# Refining a minibinder against a fish C-type lectin domain

The target is a C-type lectin domain-containing protein from Cypriniformes, the order of carps and minnows. The sequence used here may be just one domain of it.

Target: MKESVSVLLVLCGLTTGFIRDHILVNIPKNWTDARGYCREHYTDLSTVQSIEEQQILIKLKANSKSTWIGLSRDMKNLKMFLWSDGDSYSFSQWKSEKLTWEEALEYCKVHHNDLASLPTELQLQLIKTGTLEAQTDSVWTGLRFLAGEWFWLDGKPLGDQVKLLACPVQPRRCGARNTKTDKWENRDCEEKLNFLCK

The binder is a 77-residue miniprotein.

Starting design: MDRRRRRLDRFRRFLRRMLRFFSRFSRDDFNPLGPESVQQFLAAMAKFKREFDGGGHPDLREDLRVFVRIIILNQQH

Predicted complex (target, then binder):
């Protein structure tokens, strides 16, 4: 029998002046102990402040199955998550309203930027912890089937993580992420679900 | 019949190219479609929509409607 070791890799952040580095450390620790390790040896658990920085972390964790990063629930506002350095999570926000896909799109365009694009495993990990209190198991995203293909509305590459039917029938052509099963779904665009804005 | 099928296939490819082209621009970049170009595009789409009325291509009509909605929302922001 091959022994399976659940090694949780740790991304530690190091900030020296204007430079933010991210170091992958192969140690088996829970989140609290991982934070302690990063605070002792570096600056803190890694935090993400931009899309460009997110791409760097994706490259660093390339073959990792699980990695600790510095995102945790804000105990003073349980609808919010914080980076371990105290910054608020700000890249994708779930909304408690239950709206159809088009209504959600309009909401995000008016109040934020767009429905969220989640082409990478890191983004899926972030929204999983960020949507724990969502009222619907699935949340609307910027994933839409149009003209015979699935697209992110913001033009990002689809990514290897999106697995959906090649030819969904109407009206099941809107993409939702089921955060309980960790699966992509093509859902009826008229369903009212919680949704993610970016 | 063959000409109509070829026109439909060409239009589907055009719509896919437009979706990919449009989705690559941010609102901060130069928008080559502009408000006048968007109105011309919408008028052309209305003409195609009328050609397919009567239940011929409901998927294409819905794709057109959604694409137009996305363009309008992007113009407003």
């Amino acid at each position: 029998m091959k022994e399976s070791v659940s090694v949780l890799l740790v991304l530690c952040g190091l900030t020296t002046g204007f430079i933010r580095d991210h170091i992958l450390v192969n140690i088996p620790k829970n989140w609290t102990d991982a934070r302690g390790y990063c605070r002792e040896h570096y600056t803190d658990l890694s935090t993400v402040q931009s899309i460009e920085e997110q791409q760097i972390l994706i490259k660093l964790k390339a073959n990792s199955k699980s990695t600790w990063i510095g995102l945790s629930r804000d105990m003073k506002n349980l609808k919010m998550f914080l980076w371990s350095d105290g910054d608020s999570y700000s890249f994708s926000q779930w909304k408690s309203e239950k709206l159809t896909w088009e209504e959600a799109l309009e909401y995000c365009k008016v109040h934020h930027n767009d429905l969220a694009s989640l082409p990478t495993e890191l983004q899926l990990q972030l929204i999983k912890t960020g949507t724990l209190e969502a009222q619907t198991d699935s949340v609307w995203t910027g994933l839409r089937f149009l003209a015979g293909e699935w697209f992110w509305l913001d033009g990002k590459p689809l990514g290897d993580q999106v697995k959906l039917l090649a030819c969904p029938v109407q009206p099941r052509r809107c993409g939702a992420r089921n955060t309980k099963t960790d699966k992509w779904e093509n859902r009826d665009c008229e369903e009212k679900l919680n949704f993610l804005c970016k | 019949m063959d000409r109509r099928r070829r026109r439909l296939d060409r239009f589907r490819r055009f719509l896919r190219r437009m979706l990919r082209f449009f989705s690559r621009f941010s609102r901060d970049d130069f928008n080559p479609l502009g408000p006048e170009s968007v109105q011309q595009f919408l008028a052309a789409m209305a003409k195609f929509k009328r050609e397919f009325d009567g239940g011929g291509h409901p998927d294409l009509r819905e794709d057109l409607r959604v694409f137009v909605r996305i363009i309008i929302l992007n113009q407003q922001h």

The target's site has two neighboring parts. A helix presents the charged E102, E106 and K109 around a nonpolar L105. Beside it, strands and loops display L146, A147, F151 and L153, bordered by R144, E149, D154 and R173. The binder's first helix lies along the strands and loops, while its third helix spans both parts.

All structures here are computed, as is every gain, loss or lack of change in affinity; nothing has been measured. Each variant is built on, and compared with, the baseline: the best design up to that point.

## The nonpolar contacts of the first and third helices

The first variant is L19I/Q40R. In the binder's first helix, L19 rests against the target's L146 and F151, while Q40, in the second helix, has no lasting contact with the target. Predicted affinity rises, and this becomes the baseline. I19 meets the same two residues, and R40 stays out of the interface. The branched isoleucine may fit the nonpolar patch more snugly, but the contacts show no difference, and either replacement could be responsible.

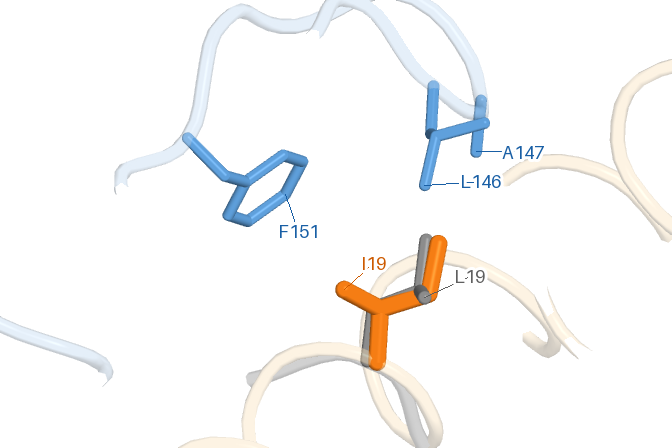
L19I beside the target's L146, A147 and F151, with the old side chain in gray, the new one in orange and target residues in blue. In every panel, a dashed line is a polar contact in that particular model; the text follows the consensus of the predictions, so the two can differ.

L15F/L73E alters a leucine in each binding helix. L15 touches the target's A147, and L73 lies against its L105 and E106. Predicted affinity falls sharply. F15 still reaches A147, but E73 loses hold of the target, and new salt bridges elsewhere do not compensate. A carboxylate probably suits neither nonpolar L105 nor acidic E106, though the bulkier F15 may share the blame.

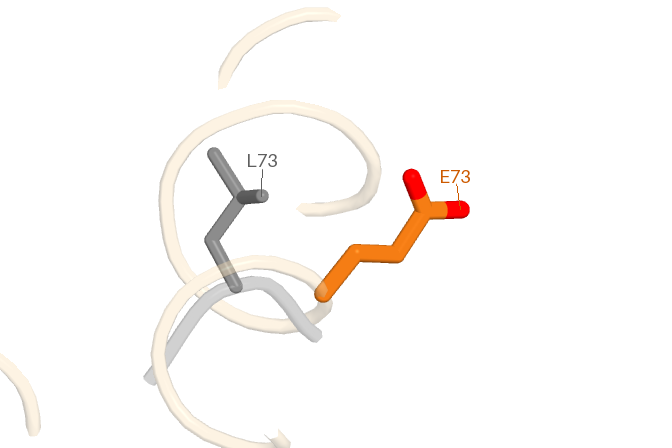
L73E, with the old binder laid onto the new pose and no target residue near enough to draw.

L15F/V66D pairs the same replacement opposite A147 with one at the binder's V66, which nestles against the target's R144 and L146. It is predicted to destabilize the complex greatly. D66 forms a salt bridge with R144 but gives up L146, and the binder's R65 loses its bridge to the target's E102. An ion pair may be poor payment for putting a charge beside a nonpolar patch, although the effect of F15 again cannot be separated.

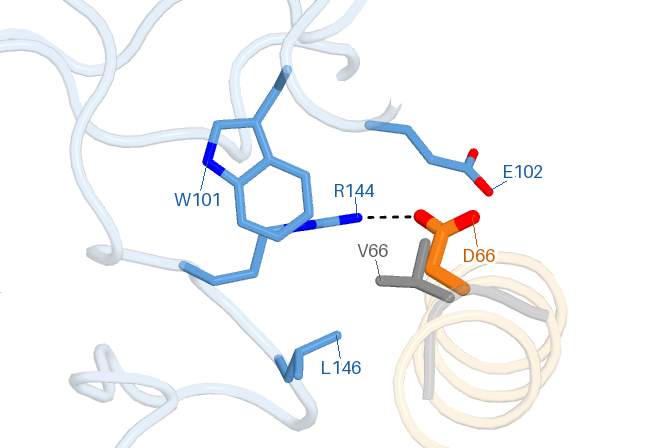
V66D among the target's W101, E102, R144 and L146.

## The rim near the target's D154

S23A changes a first-helix serine that only grazes the target's L153, D154 and G155. The replacement is predicted to stabilize the complex and joins the baseline. A23 brushes the same residues just as lightly, so new contacts do not explain the gain. Alanine favors a helix more than serine does and has no hydroxyl to strip of water, and either property could help.

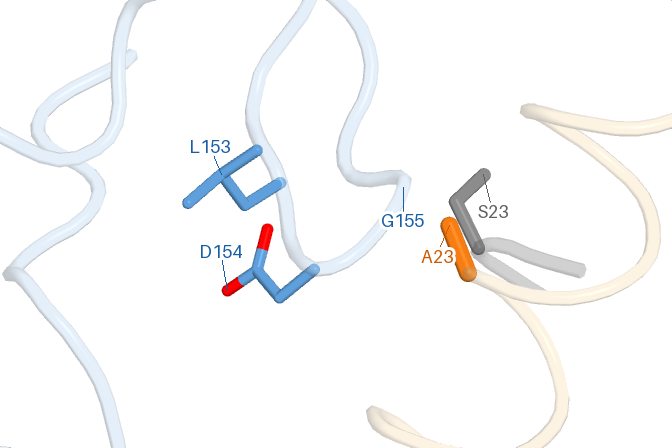
S23A next to the target's L153, D154 and G155.

In R27Y/E62R, the binder's loop residue R27 starts out hydrogen-bonded to the backbone of the target's D154, and its third-helix E62 sits near the like-charged E102. The result is a large fall in predicted affinity. Y27 leans on D154 and K156 without the hydrogen bond, while R62 ends up close to the target's R173. Reversing the charge seems to trade one repulsion for another, and the lost bond may add to the cost.

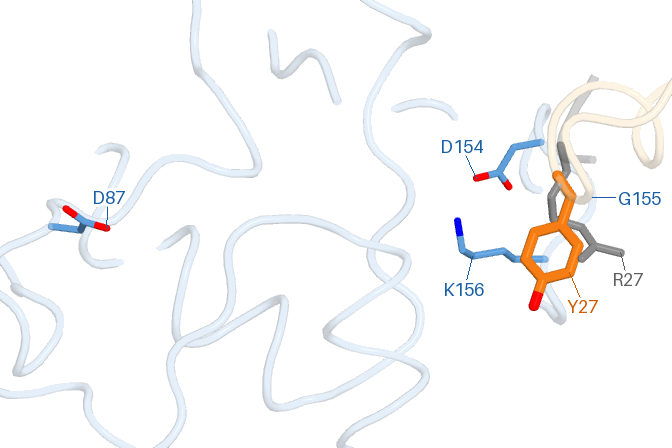
R27Y with the target's D87, D154, G155 and K156.

R27Q/D63V changes that arginine, with its bond to D154, together with the binder's D63, which touches the target's L146 and hydrogen-bonds to the backbone of A147. Predicted affinity falls steeply. The modelled binding arrangement is too uncertain for new contacts to be read. Valine cannot make aspartate's side-chain hydrogen bond, and glutamine is shorter than arginine and uncharged, so both attachments to the target's backbone may be lost.

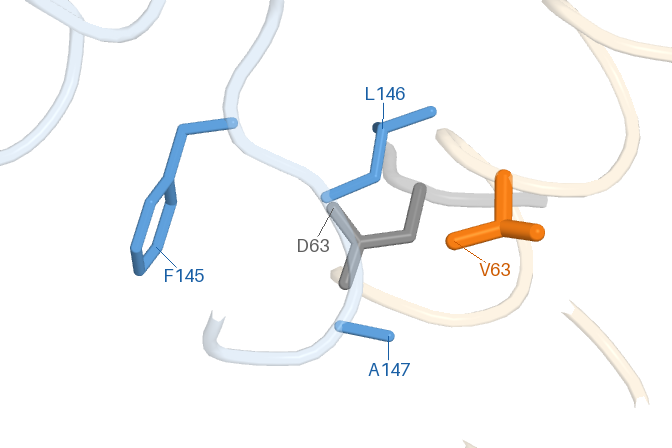
D63V by the target's F145, L146 and A147.

## Outlying positions and the target's helix

F25Y/L64I involves a binder loop residue and a third-helix residue, neither in regular contact with the target. Predicted affinity rises, and both replacements enter the baseline, alongside L19I/Q40R/S23A. Y25 and I64 also remain clear of the target, leaving the gain unexplained by contacts. One or both may help the binder hold its own shape.

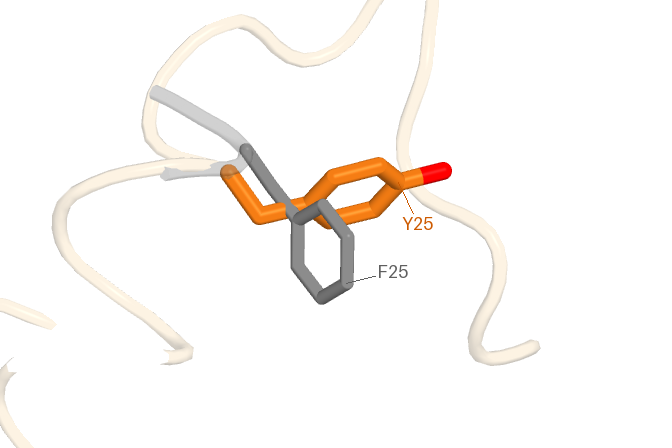
F25Y, with no target residue close enough to show.

Next comes N31P/H77Q. The binder's N31 lies in a loop off the interface, while its terminal H77 touches the target's K109 and hydrogen-bonds to that residue's backbone. The pair is predicted to destabilize the complex. Q77 keeps both interactions and adds a backbone hydrogen bond to the target's N113, and P31 makes no steady contact. The binder's I70, however, loses its contact with the target's L153. This variant alone cannot say which replacement is at fault.

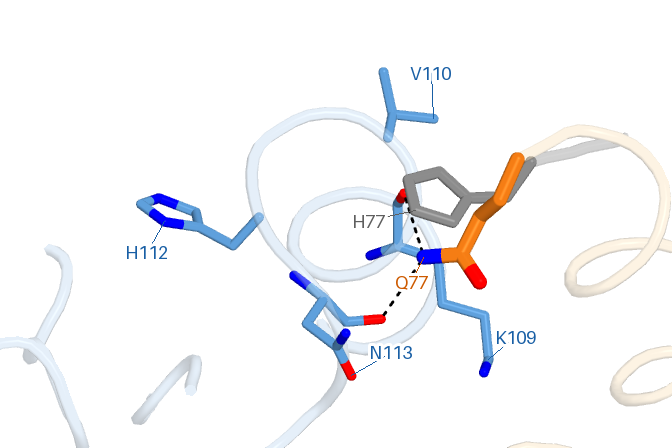
H77Q alongside the target's K109, V110, H112 and N113.

L15T/R69H replaces the leucine touching the target's A147 and a third-helix arginine that forms a salt bridge with the target's E106. Predicted affinity falls a long way. T15 still touches A147, while H69 contacts and hydrogen-bonds to E102 in place of the bridge to E106. A shorter, mostly neutral histidine is probably a weak substitute for arginine on this acidic surface, and threonine may also weaken the first helix.

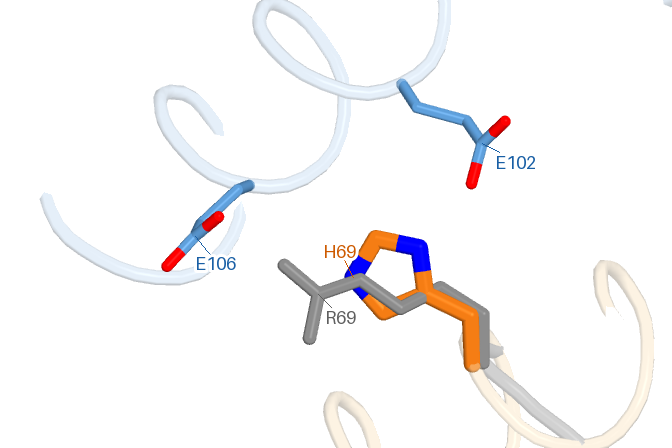
R69H opposite the target's E102 and E106.

D59Y/N74W puts aromatic rings toward both ends of the third helix. In the baseline, D59 forms a salt bridge with the target's R173, and N74 hydrogen-bonds to its K109. Here predicted affinity falls. Y59 lies against P171 and R173, and W74 only skims K109, D114 and L153. The added bulk apparently fails to repay the polar interactions it displaces.

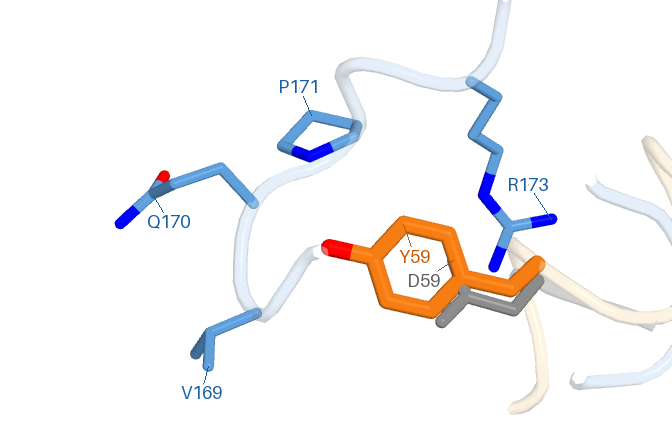
D59Y near the target's V169, Q170, P171 and R173.

H77Q now appears alone, replacing the histidine that touches K109 and bonds to its backbone. Predicted affinity is essentially unchanged, and the baseline keeps H77. Q77 again retains the K109 interactions and adds the bond to N113. At an exposed chain end, an extra hydrogen bond may be worth little more than the bond to water it replaces.

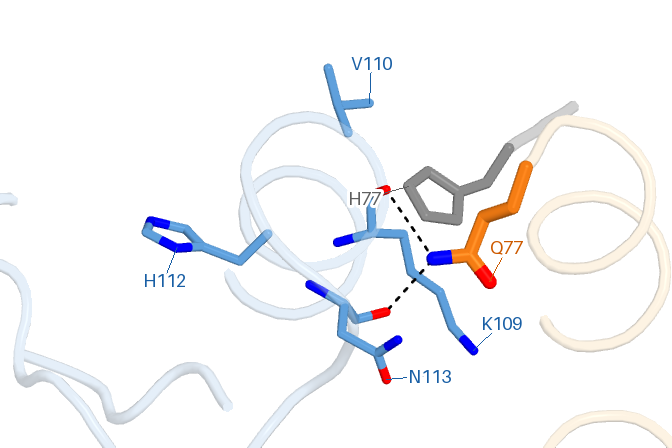
H77Q on its own, with the target's K109, V110, H112 and N113.

## The target's L146 to F151 stretch and the supporting binder loop

R16I/N74H changes two polar residues. The binder's R16 hydrogen-bonds to the backbone of the target's A147, forms a salt bridge with E149, and lies against both of these and F151. N74 supplies the hydrogen bond to K109. The variant is predicted to destabilize the complex severely. I16 keeps only simple contact with A147 and E149, H74 hardly reaches K109, and the binder's R20 slips off F151. Arginine's combination of length, charge and hydrogen bonding is probably hard to replace, though the loss at position 74 may matter too.

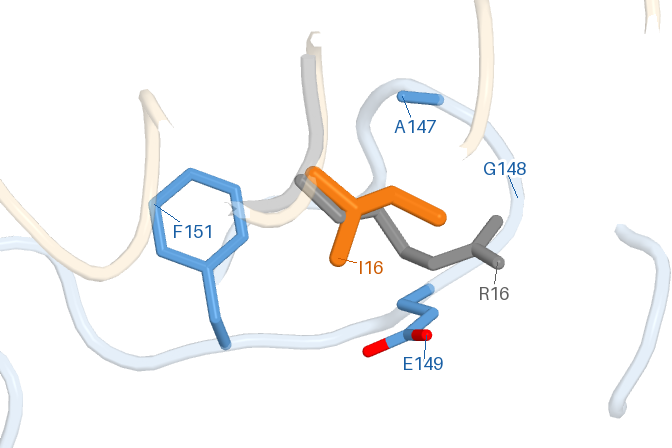
R16I facing the target's A147, G148, E149 and F151.

I19F/R20K concerns adjacent first-helix residues. I19 sits against the target's L146 and F151, and R20 touches F151 while forming a salt bridge with E149. Predicted affinity falls. F19 keeps its neighbors and reaches L153 as well, whereas K20 stays on F151 but loses the bridge. Keeping the positive charge may not be enough without arginine's reach, or the phenyl ring may crowd the patch.

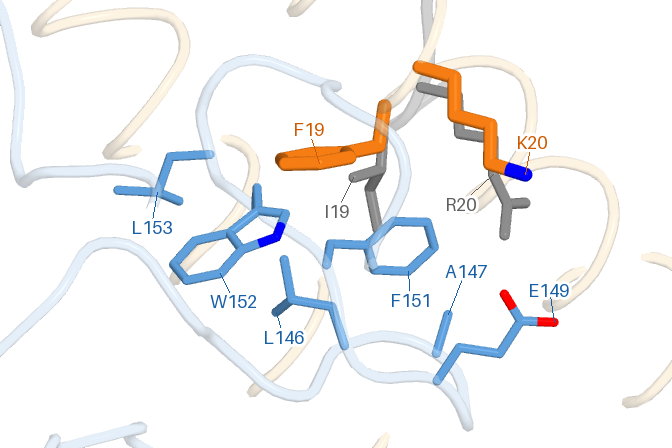
I19F/R20K with the target's L146, A147, E149, F151, W152 and L153.

N31P by itself changes the loop asparagine that has no lasting target contact. It is predicted to destabilize the complex. P31 also stays away from the target, so the cause is presumably indirect, perhaps proline's restriction of the loop backbone. Since H77Q alone is neutral, N31P likely accounts for the loss seen when the two are combined.

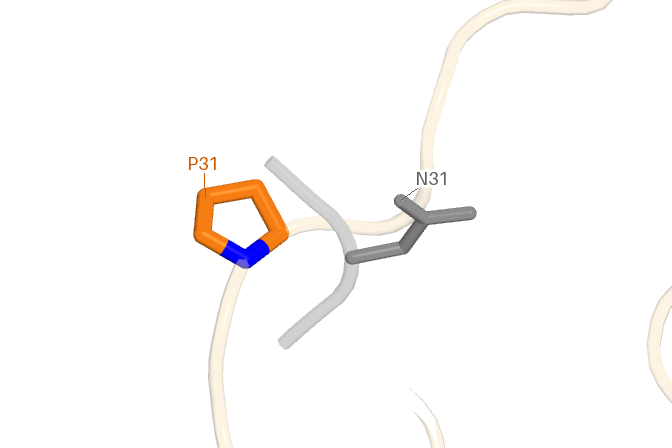
N31P, with no target residue within drawing range.

D63Y/I70M returns to the third helix, where D63 contacts the target's L146 and bonds to the A147 backbone, and I70 touches L153. Predicted affinity falls heavily. No reliable placement of the binder emerges, so the new contacts are unknown. Both variants that replace D63 end this way, suggesting that a small hydrogen-bond acceptor helps seat the binder, although each carries a second replacement.

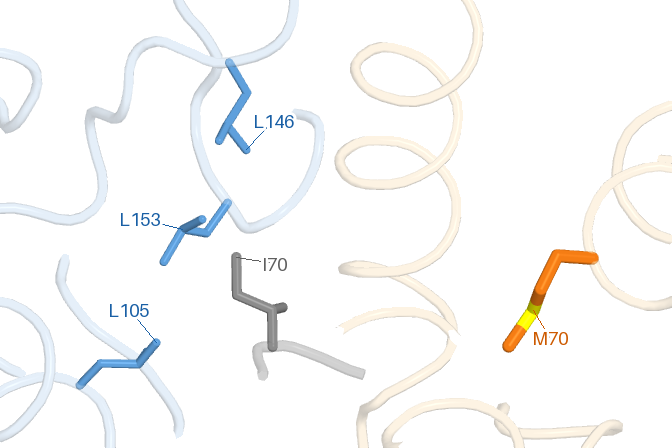
I70M near the target's L105, L146 and L153, with the variant laid onto the earlier design's pose.

L15Y/I19V enlarges the binder residue touching A147 and shrinks the one touching L146 and F151. A large fall in predicted affinity follows. The binder shifts, neither new residue keeps a steady target contact, and R16 loses its bond to A147 and its bridge to E149. Tyrosine may push the first helix away, valine may be too short to hold it, or both.

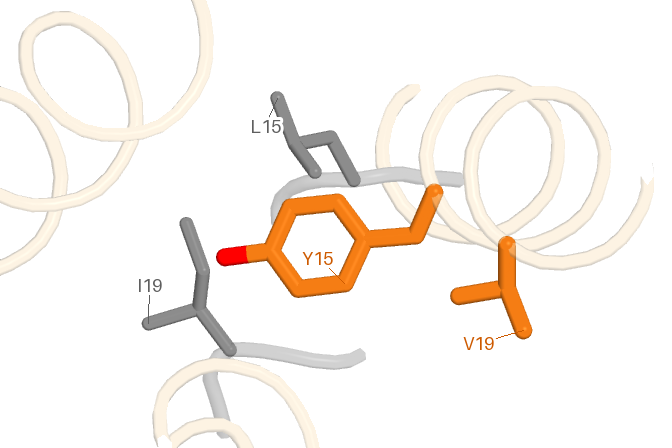
L15Y/I19V, with the old binder laid onto the new pose and no target residue close enough to draw.

## The interface as a whole

The best design carries L19I/S23A/F25Y/Q40R/L64I. Its predicted affinity is far above that of the starting design, and its interface is modelled with confidence.

Final design: MDRRRRRLDRFRRFLRRMIRFFARYSRDDFNPLGPESVQRFLAAMAKFKREFDGGGHPDLREDIRVFVRIIILNQQH

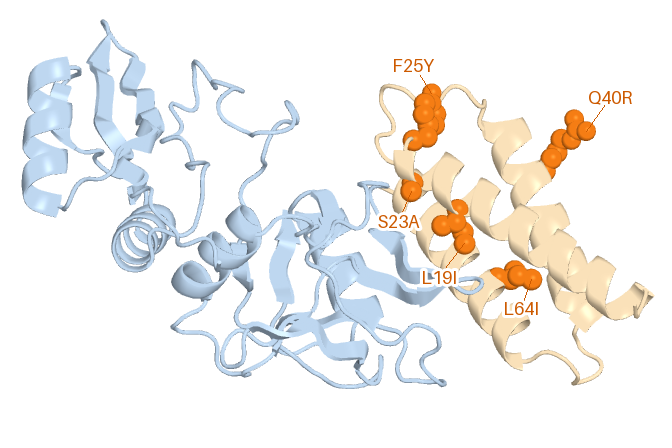
The final complex, with the target in pale blue, the binder in pale orange and side chains that differ from the start as orange spheres.

The predictions favor medium-sized aliphatic side chains at the center of the interface: the binder's L15 on the target's A147, I19 on L146 and F151, V66 on L146, I70 on L153, and L73 on L105. At the rim by D154, they prefer alanine to serine at position 23.

Around this center, they favor keeping the binder's polar network: R16 and R20 paired with the target's E149, R65 with E102, R69 with E106, D59 with R173, and N74 with K109. Hydrogen bonds to the target's backbone also appear valuable, from R16 and D63 to A147 and from R27 to D154. Position 77 accepts either histidine or glutamine.

The predictions argue against proline at binder position 31. Less certainly, because the replacements come in pairs, they disfavor acids at 66 and 73, aromatic rings at 15, 19, 59, 63 and 74, arginine at 62, and shorter substitutes for the interface arginines. The predicted gains come from modest changes, some outside the interface, that leave the existing contacts in place.